A nanobody against a Streptomyces ArsR family regulator

The target was an ArsR family transcriptional regulator from Streptomyces: MVNEQTGRWSFLTGYARVLIVVARDPAIRLCDIAAACHITERTAQNIVTGLEQAGYLRRERAGRRTRYILCLDGTLRHPTEAHLPVRALLELFTRHDGKR

The starting binder was a nanobody (VHH): QVQLVESGGALVQPGGSLRLSCAASGFTFRYYEDRWYRQAPGKEREWVAGIGTLFSSPSYEDSVEGRFTISRDDARNTVYLQMNSLKPEDTAVYYCTKLILVSRYTPPKYYWGQGTQVTVSS

Modelled complex:
Amino acid sequence: MVNEQTGRWSFLTGYARVLIVVARDPAIRLCDIAAACHITERTAQNIVTGLEQAGYLRRERAGRRTRYILCLDGTLRHPTEAHLPVRALLELFTRHDGKR
Amino acid sequence: QVQLVESGGALVQPGGSLRLSCAASGFTFRYYEDRWYRQAPGKEREWVAGIGTLFSSPSYEDSVEGRFTISRDDARNTVYLQMNSLKPEDTAVYYCTKLILVSRYTPPKYYWGQGTQVTVSS
């Protein structure tokens, strides 16, 4: 994954960011994934393809839209986190402190 | 034994409203996606709306967006579809669904209700 902030790092990969965005809106368009993640559409497409090839998501047609189905119980890939499911990562981002 | 039961289908005039309910029973707690599908006579079944467990963000097929609202009451294990500004084209049997992708290596598992008839007649 190419980091657009040369010389700077971030805690999350682009793969994690795409998963979060897709989990929020499973019918999101590719251009909106790219916008939300601050990446090009080509990069977003490559990430979605990689996630699908690894089995973390599936694409299906839903009329005129693509929908995403996530494997929430699929475990993280790196051996240090492989005991944790993807949903544990995503749950960090479900808090709604400002939604009162 | 798992079960999904739809209710609320009826005959209505164009411009009318209906609220469909989908009561779930027998499901253990899992991160299912809840969906509504519909099938008109002679047509393929089509997705209408969906809502997930984690973020509870609703999504809609283009032709119903702005008119239909999906919602979920977790305490009652019930999913709703509020249908406003109904058109004759909305006439169909409506099905609720729970689905889950349990494994990275298997197909998604779908559970279906029996359906409820919605008829929009001028």
């Amino acid at each position: 994954m190419v980091n657009e902030q040369t010389g700077r790092w971030s805690f999350l990969t682009g793969y994690a960011r795409v998963l979060i965005v897709v989990a929020r809106d499973p019918a999101i368009r590719l251009c909106d994934i790219a916008a939300a993640c601050h990446i090009t559409e080509r990069t977003a497409q490559n990430i979605v393809t990689g996630l699908e090839q690894a089995g973390y998501l599936r694409r299906e047609r839903a009329g005129r839209r693509t929908r995403y189905i996530l494997c929430l119980d699929g475990t993280l890939r790196h051996p240090t986190e492989a005991h944790l499911p993807v949903r544990a990562l995503l749950e960090l981002f479900t808090r709604h402190d400002g939604k009162r | 034994q798992v079960q999904l039961v739809e209710s609320g289908g009826a005959l209505v005039q164009p411009g009318g409203s209906l609220r469909l309910s989908c009561a779930a029973s027998g499901f253990t707690f899992r991160y299912y996606e809840d969906r509504w599908y519909r099938q008109a006579p002679g047509k393929e079944r089509e997705w209408v709306a969906g809502i997930g467990t984690l973020f509870s963000s609703p999504s809609y097929e283009d032709s119903v967006e702005g008119r239909f609202t999906i919602s979920r009451d977790d305490a009652r294990n019930t999913v709703y579809l509020q249908m406003n500004s109904l058109k004759p084209e909305d006439t169909a049997v409506y099905y609720c669904t729970k689905l889950i992708l349990v494994s990275r290596y298997t197909p998604p598992k779908y559970y279906w209700g029996q359906g409820t008839q919605v008829t929009v007649s001028s």

The site centred on target strands carrying R58, E60, R67 and I69, which met the nanobody's CDR3, CDR1 and framework. CDR3 also reached the target loops around G55 and G74, while CDR2 lay against a helical patch that included A23, R24, F93 and T94. Residues are numbered sequentially along each chain, without an antibody scheme.

Nothing was measured in the laboratory: every structure and effect came from computational prediction. Each variant carried nanobody mutations and was compared with its parent, the best design up to that point.

The first variant, L99I+L101F, changed two CDR3 leucines that touched target I69, with L101 also reaching L70 and C71. The pair was predicted to strengthen binding and became the parent. I99 stayed on I69, while F101 additionally covered target L57 and R58. Elsewhere, binder Y37 gained a hydrogen bond to target E60. The ring may have filled the strand surface better, although neither mutation was tested alone.

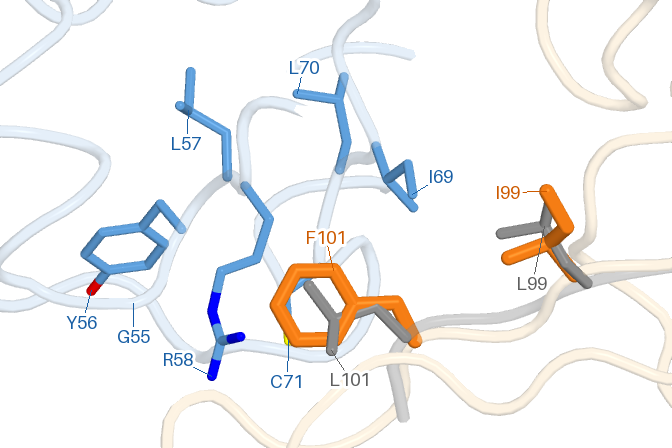
L99I+L101F beside target L57, R58 and I69 to C71, with old side chains gray, new ones orange and target residues blue. The close-ups each come from a single predicted structure, whose polar contacts are dashed; the text counts only contacts that most of the models share.

F55Y+V102W altered the CDR2 phenylalanine resting on target A23, R24, F93 and T94, and a CDR3 valine that grazed target C71 and D73. Predicted binding weakened sharply. Y55 formed a hydrogen bond to the backbone of target L90 but left F93, and W102 lay against D73. A hydroxyl may suit the largely nonpolar patch poorly, though the bulky tryptophan could also have been responsible.

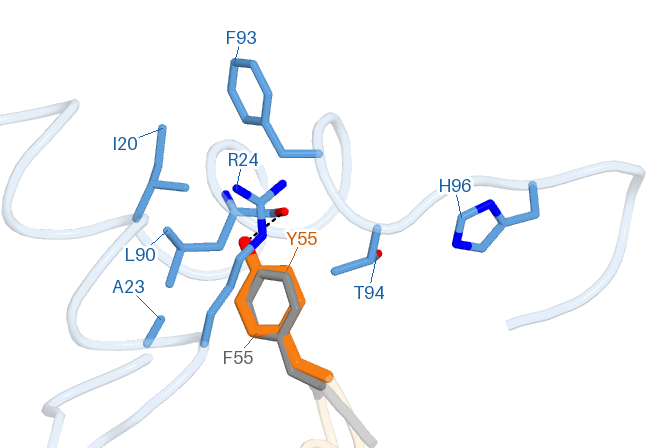
F55Y among target A23, R24, L90, F93 and T94.

In E33D+R104Y, the CDR1 glutamate had only brushed target P26 and Y68 in the parent. The CDR3 arginine had lain along target G55, Y56, C71 and G74 and donated a hydrogen bond to the A54 backbone. This variant was predicted to bind far more weakly. It could not be placed reliably on the target, so no contacts were available to explain the loss.

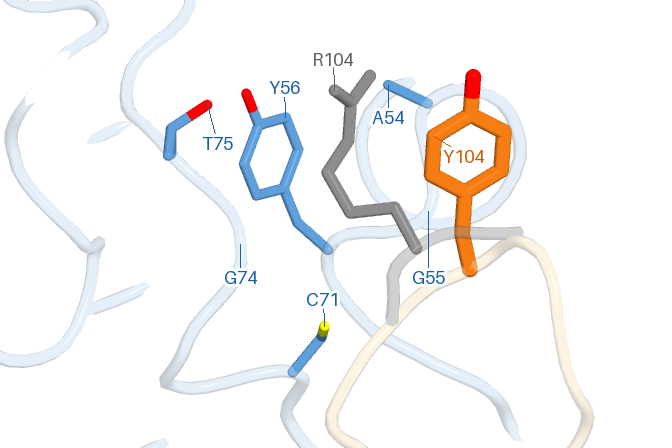
R104Y with target A54, G55, Y56, C71 and G74.

V102E+P108L replaced the peripheral valine and a CDR3 proline seated on target R58 and I69. The mutations were predicted to weaken binding. E102 remained at the margin, L108 kept I69 but lost R58, and binder Y37 lost its bond to target E60. Proline's rigid ring may have held the loop in shape, and an acid near target D73 may also have been unwelcome.

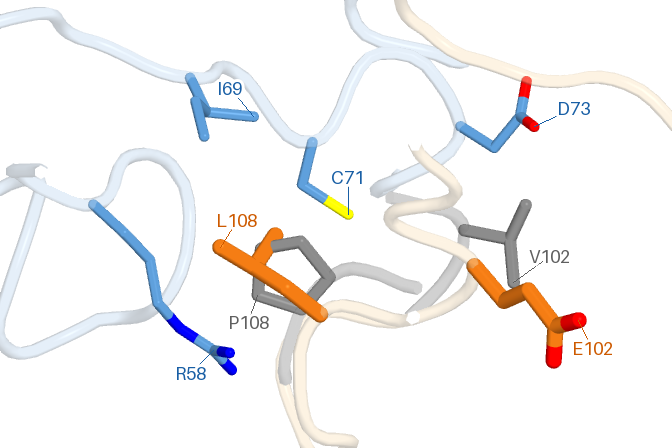
V102E+P108L near target R58, I69, C71 and D73.

F55E+R104K changed both the ring on the helical patch and the arginine bonded to target A54. A large loss of binding was predicted. E55 abandoned the patch for target K99, while K104 exchanged the backbone bond for a hydrogen bond to target Y56. A carboxylate is costly to bury, which probably explained its departure, but this variant could not apportion the damage.

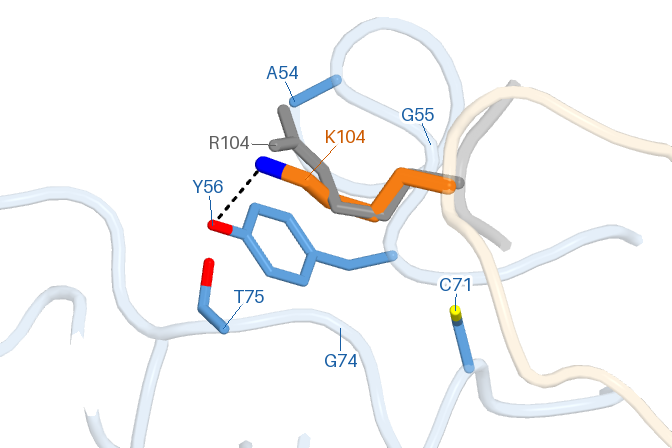
R104K against target A54, G55, Y56 and G74.

Next came P108Y+Y110S, at the proline on target R58 and I69 and a CDR3 tyrosine that touched target I69 and hydrogen-bonded to E60. Modelled binding was much weaker. Y108 retained only I69, S110 made no lasting contact, and binder R104 slipped off target Y56 and G74. Serine was probably too short to reach E60, and losing the proline may have disturbed the wider loop.

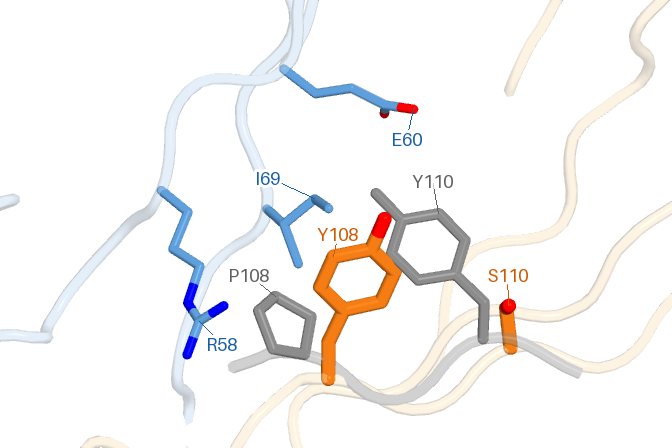
P108Y+Y110S over target R58, E60 and I69.

Within CDR2, G50E+F55W replaced a glycine that had no stable contact and the phenylalanine on the helical patch. Together they were predicted to weaken binding. E50 reached target P26, and W55 kept target A23, R24 and T94 but, like tyrosine, lost F93. An aromatic ring alone thus seemed insufficient to reproduce phenylalanine's fit, although the added acid may have contributed.

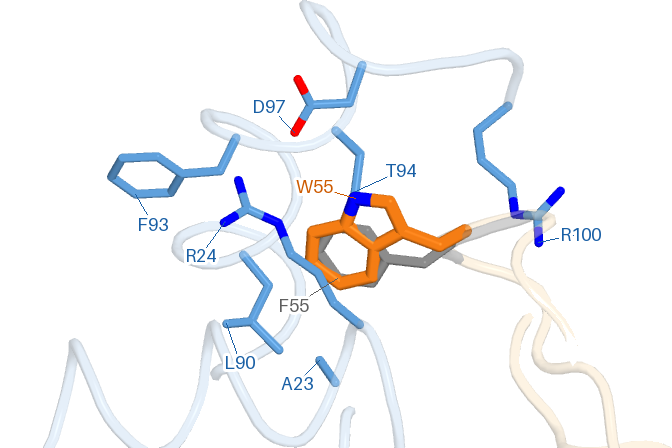
F55W beside target A23, R24, F93 and T94.

F55K+S103A changed the same phenylalanine along with a CDR3 serine that skimmed target C71. The prediction was for weaker binding. K55 left the patch for target H96, whereas A103 stayed as marginal as the serine. Lost nonpolar packing at position 55 was the likelier cause, though it was not isolated.

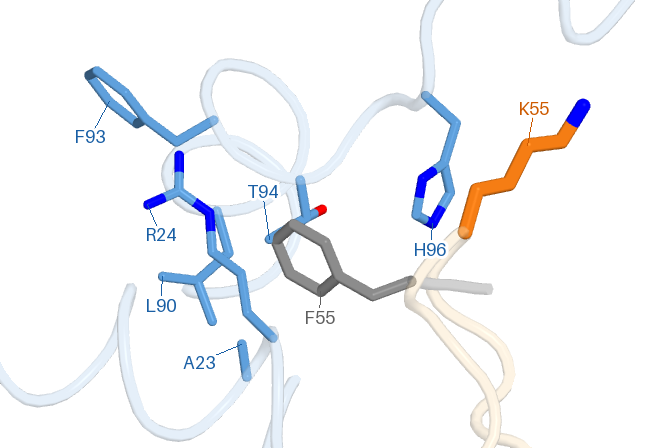
F55K with target A23, R24, F93, T94 and H96.

I99V+F101L shrank the two CDR3 residues lying over target I69 and its neighbours. Predicted binding was essentially unchanged, and the parent was kept. V99 still touched I69, and L101 reached the same target residues as the phenylalanine, including L57 and R58. This surface appeared to accept more than one combination of hydrophobic side chains.

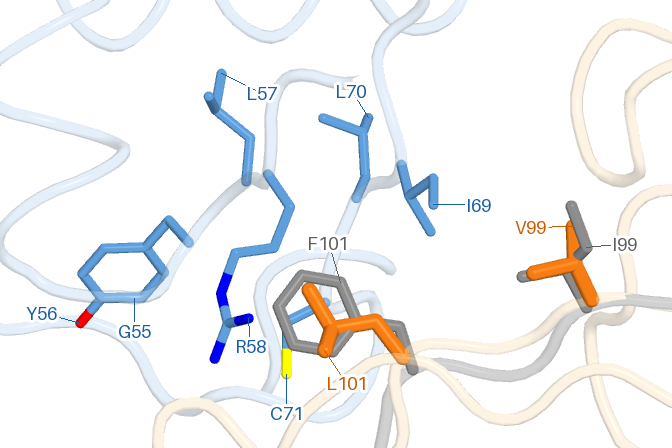
I99V+F101L over target L57, R58 and I69 to C71.

P107E+P108I removed consecutive CDR3 prolines, the first just reaching target R58 and the second resting on R58 and I69. The pair was predicted to weaken binding. E107 found no steady partner despite the nearby arginine. I108 preserved the proline's contacts, but binder R35, Y37 and Y110 each lost an interaction, suggesting that the nanobody sat differently once the loop was less constrained.

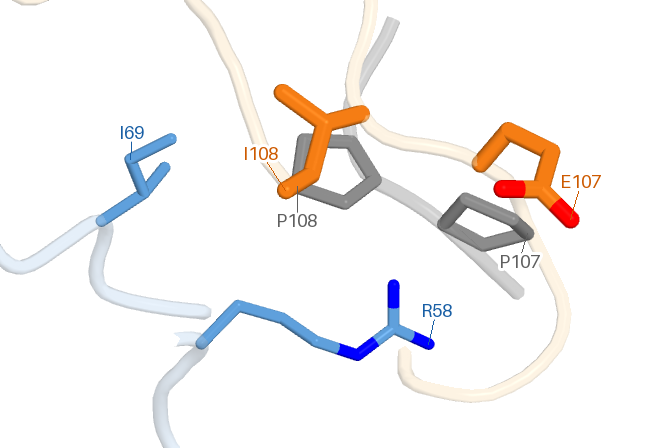
P107E+P108I next to target R58 and I69.

R104K was then made alone, replacing the arginine that lay across the target loops and bonded to the A54 backbone. It was predicted to weaken binding greatly. Lysine touched target G55 and Y56 and hydrogen-bonded to Y56, but lost A54, C71 and G74. Positive charge was evidently not enough, and the backbone bond and broad guanidinium group probably mattered more. This mutation could by itself have accounted for the F55E+R104K result.

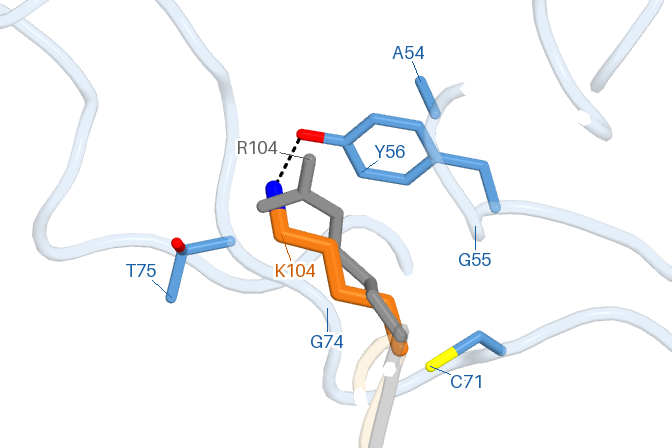
R104K among target A54, G55, Y56, C71 and G74.

Y32F+F101L combined a change at a CDR1 tyrosine lacking steady contacts with one at the ring covering target L57, R58 and I69 to C71. Computed binding weakened. F32 remained unengaged and L101 kept the ring's partners, while binder R35 lost its bond to the target Y68 backbone and binder Y110 left I69. Those losses had also occurred in the neutral I99V+F101L variant, so the contacts did not explain the difference.

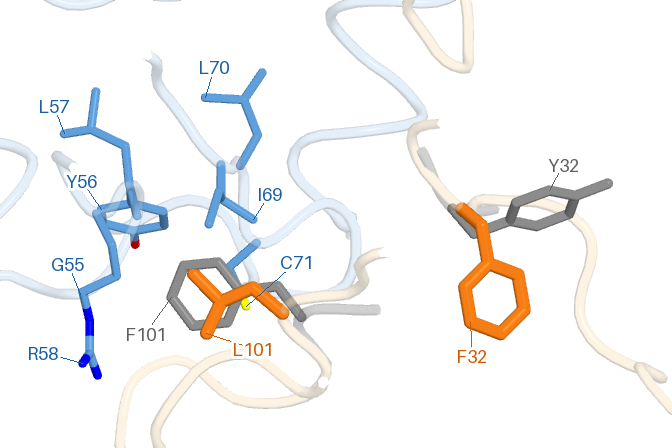
Y32F+F101L with target L57, R58 and I69 to C71.

R35W replaced a CDR1 arginine that formed a salt bridge with target E60 and bonded to the Y68 backbone, but also pressed against the like-charged target R67. The mutation left predicted binding about the same and was not carried forward. W35 lay on target R67 and I69, with the arginine's polar bonds gone. Relief of repulsion and new packing may have roughly repaid their loss.

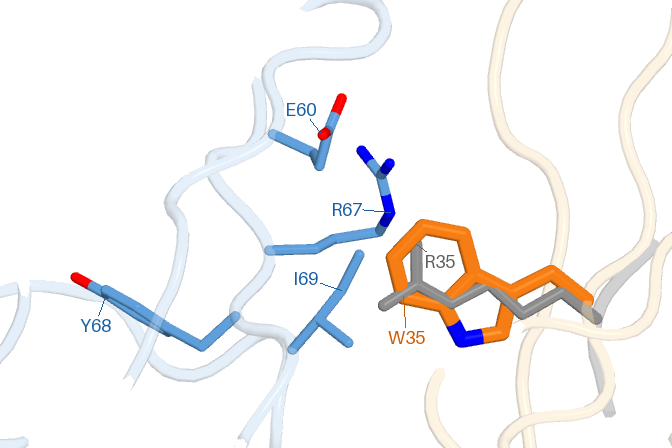
R35W beside target E60, R67, Y68 and I69.

R104F put an aromatic ring in place of the arginine spanning target G55, Y56, C71 and G74. Binding was predicted to be far weaker. F104 covered all the same residues but could not donate a hydrogen bond to the A54 backbone. Packing alone therefore seemed inadequate here, even with the positive charge near target R77 removed.

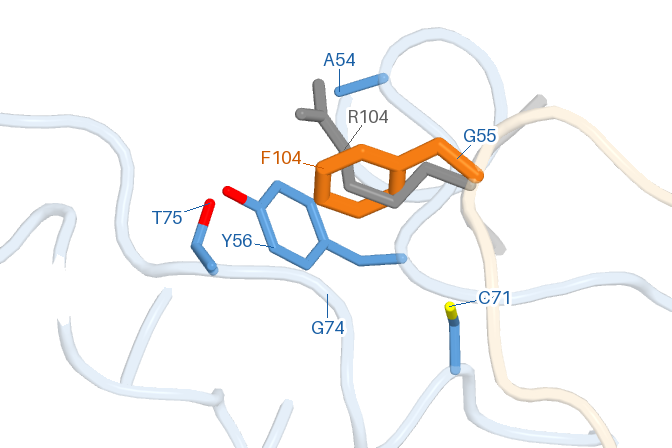
R104F against target A54, G55, Y56, C71 and G74.

R35D reversed the charge of the arginine that sat between target E60 and R67. It was predicted to strengthen binding, and this variant became the parent. D35 formed a salt bridge with R67, giving up the links to E60 and Y68, and framework W47 and D62 gained packing on target A62 and R65, respectively. Tryptophan had merely removed the repulsion from R67, whereas aspartate turned it into attraction, which plausibly explained their different outcomes.

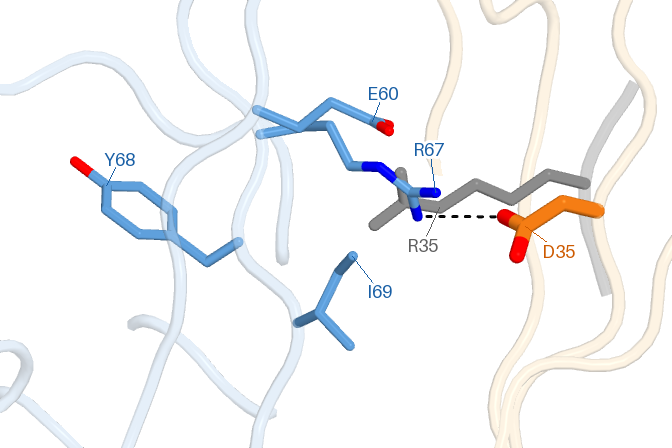
R35D near target E60, R67 and Y68.

On this parent, S103Y enlarged the serine at the edge of target C71. Predicted binding weakened. The tyrosine made little more contact than the serine had. Binder Y105 gained a hold on target A54 while binder Y37 lost its hold on E60, so the cost may have come indirectly, through a shift in the interface.

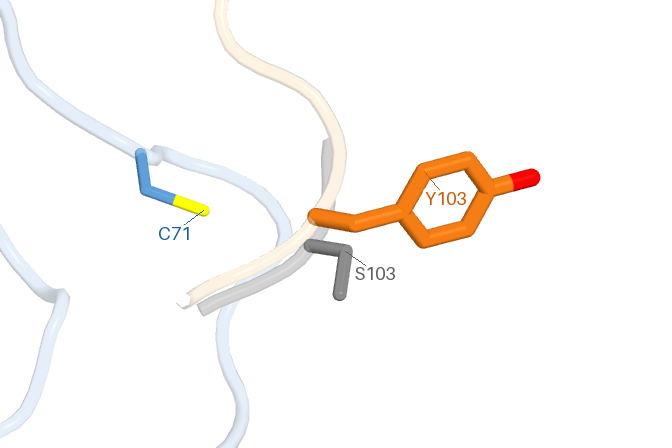
S103Y beside target C71.

S57T+F101L changed a CDR2 serine in slight contact with target R24 and the phenylalanine over the target strands. The combination was predicted to weaken binding. Both new residues kept their predecessors' partners, though framework Y37 and D62 lost packing on target E60 and R65. As with Y32F+F101L, the result hinted that phenylalanine was the better neighbour for binder I99, but F101L was not isolated in either.

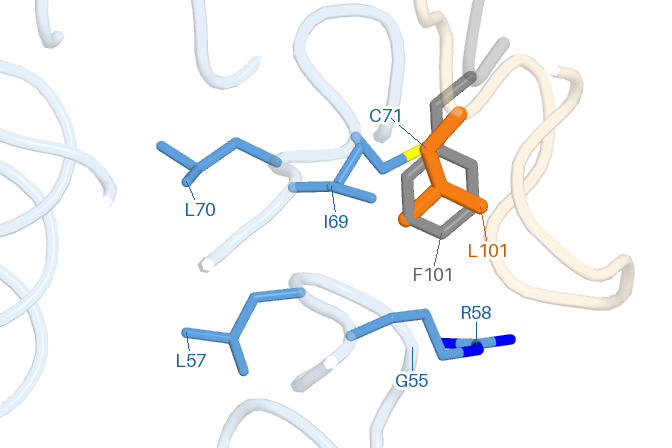
F101L over target L57, R58 and I69 to C71.

R104Q+P107D replaced the arginine bonded to target A54, whose charge lay near target R77, and the proline that grazed target R58. The pair was predicted to strengthen binding and was kept. Q104 stayed on target G55, Y56 and G74 and hydrogen-bonded to Y56 and T75, including the T75 backbone. D107 formed a salt bridge with R58, and binder T106 gained a backbone hydrogen bond to that residue. Glutamine may have supplied a backbone anchor, as lysine and phenylalanine had not, without repelling R77. Its share could not be separated from that of the new salt bridge.

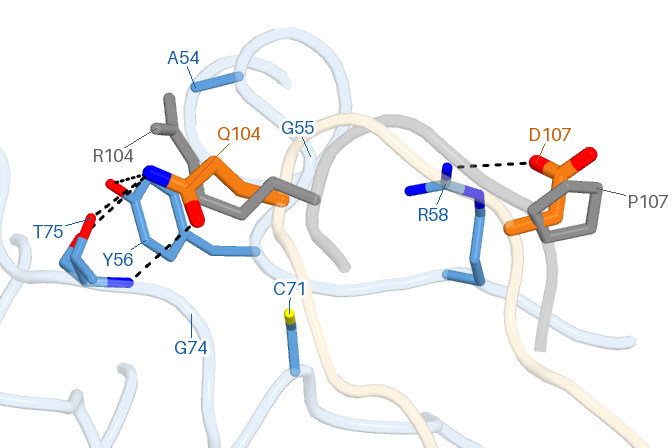
R104Q+P107D among target G55, Y56, R58, G74 and T75.

The best design overall carried R35D+L99I+L101F+R104Q+P107D. Its interface was modelled with confidence, and it was predicted to bind far more strongly than the starting nanobody.

Its sequence was: QVQLVESGGALVQPGGSLRLSCAASGFTFRYYEDDWYRQAPGKEREWVAGIGTLFSSPSYEDSVEGRFTISRDDARNTVYLQMNSLKPEDTAVYYCTKIIFVSQYTDPKYYWGQGTQVTVSS

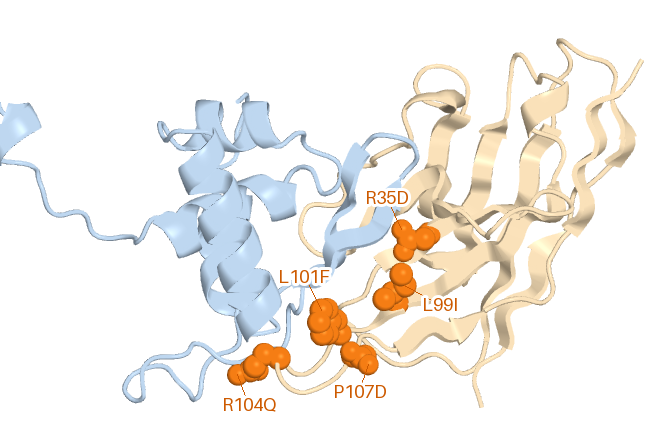
The final complex, with the target pale blue, the binder pale orange and side chains that differ from the start as orange spheres.

The predictions favored a binder with a hydrophobic centre and acids placed against the target's arginines. Binder I99, F101 and P108 covered the strand surface around target I69, while binder L54 and F55 occupied the helical patch. Around them, binder E33 and D35 paired with target R67, D107 with target R58, and D62 with target R29 and R65. Binder Y37 and Y110 supplied hydrogen bonds to target E60. Position 104 appeared to need a side chain that could both lie along the target loops and bond to their backbone, as arginine and glutamine did.

The clearest things to avoid in the binder were lysine or phenylalanine at 104 and tyrosine at 103, each predicted to weaken binding on its own. Every variant that replaced F55, P108 or Y110 also fared worse, although always with a second mutation present. Added negative charge was favored only in variants where it formed a salt bridge, and glutamates at 50, 55, 102 and 107, which formed none, all came with weaker predicted binding.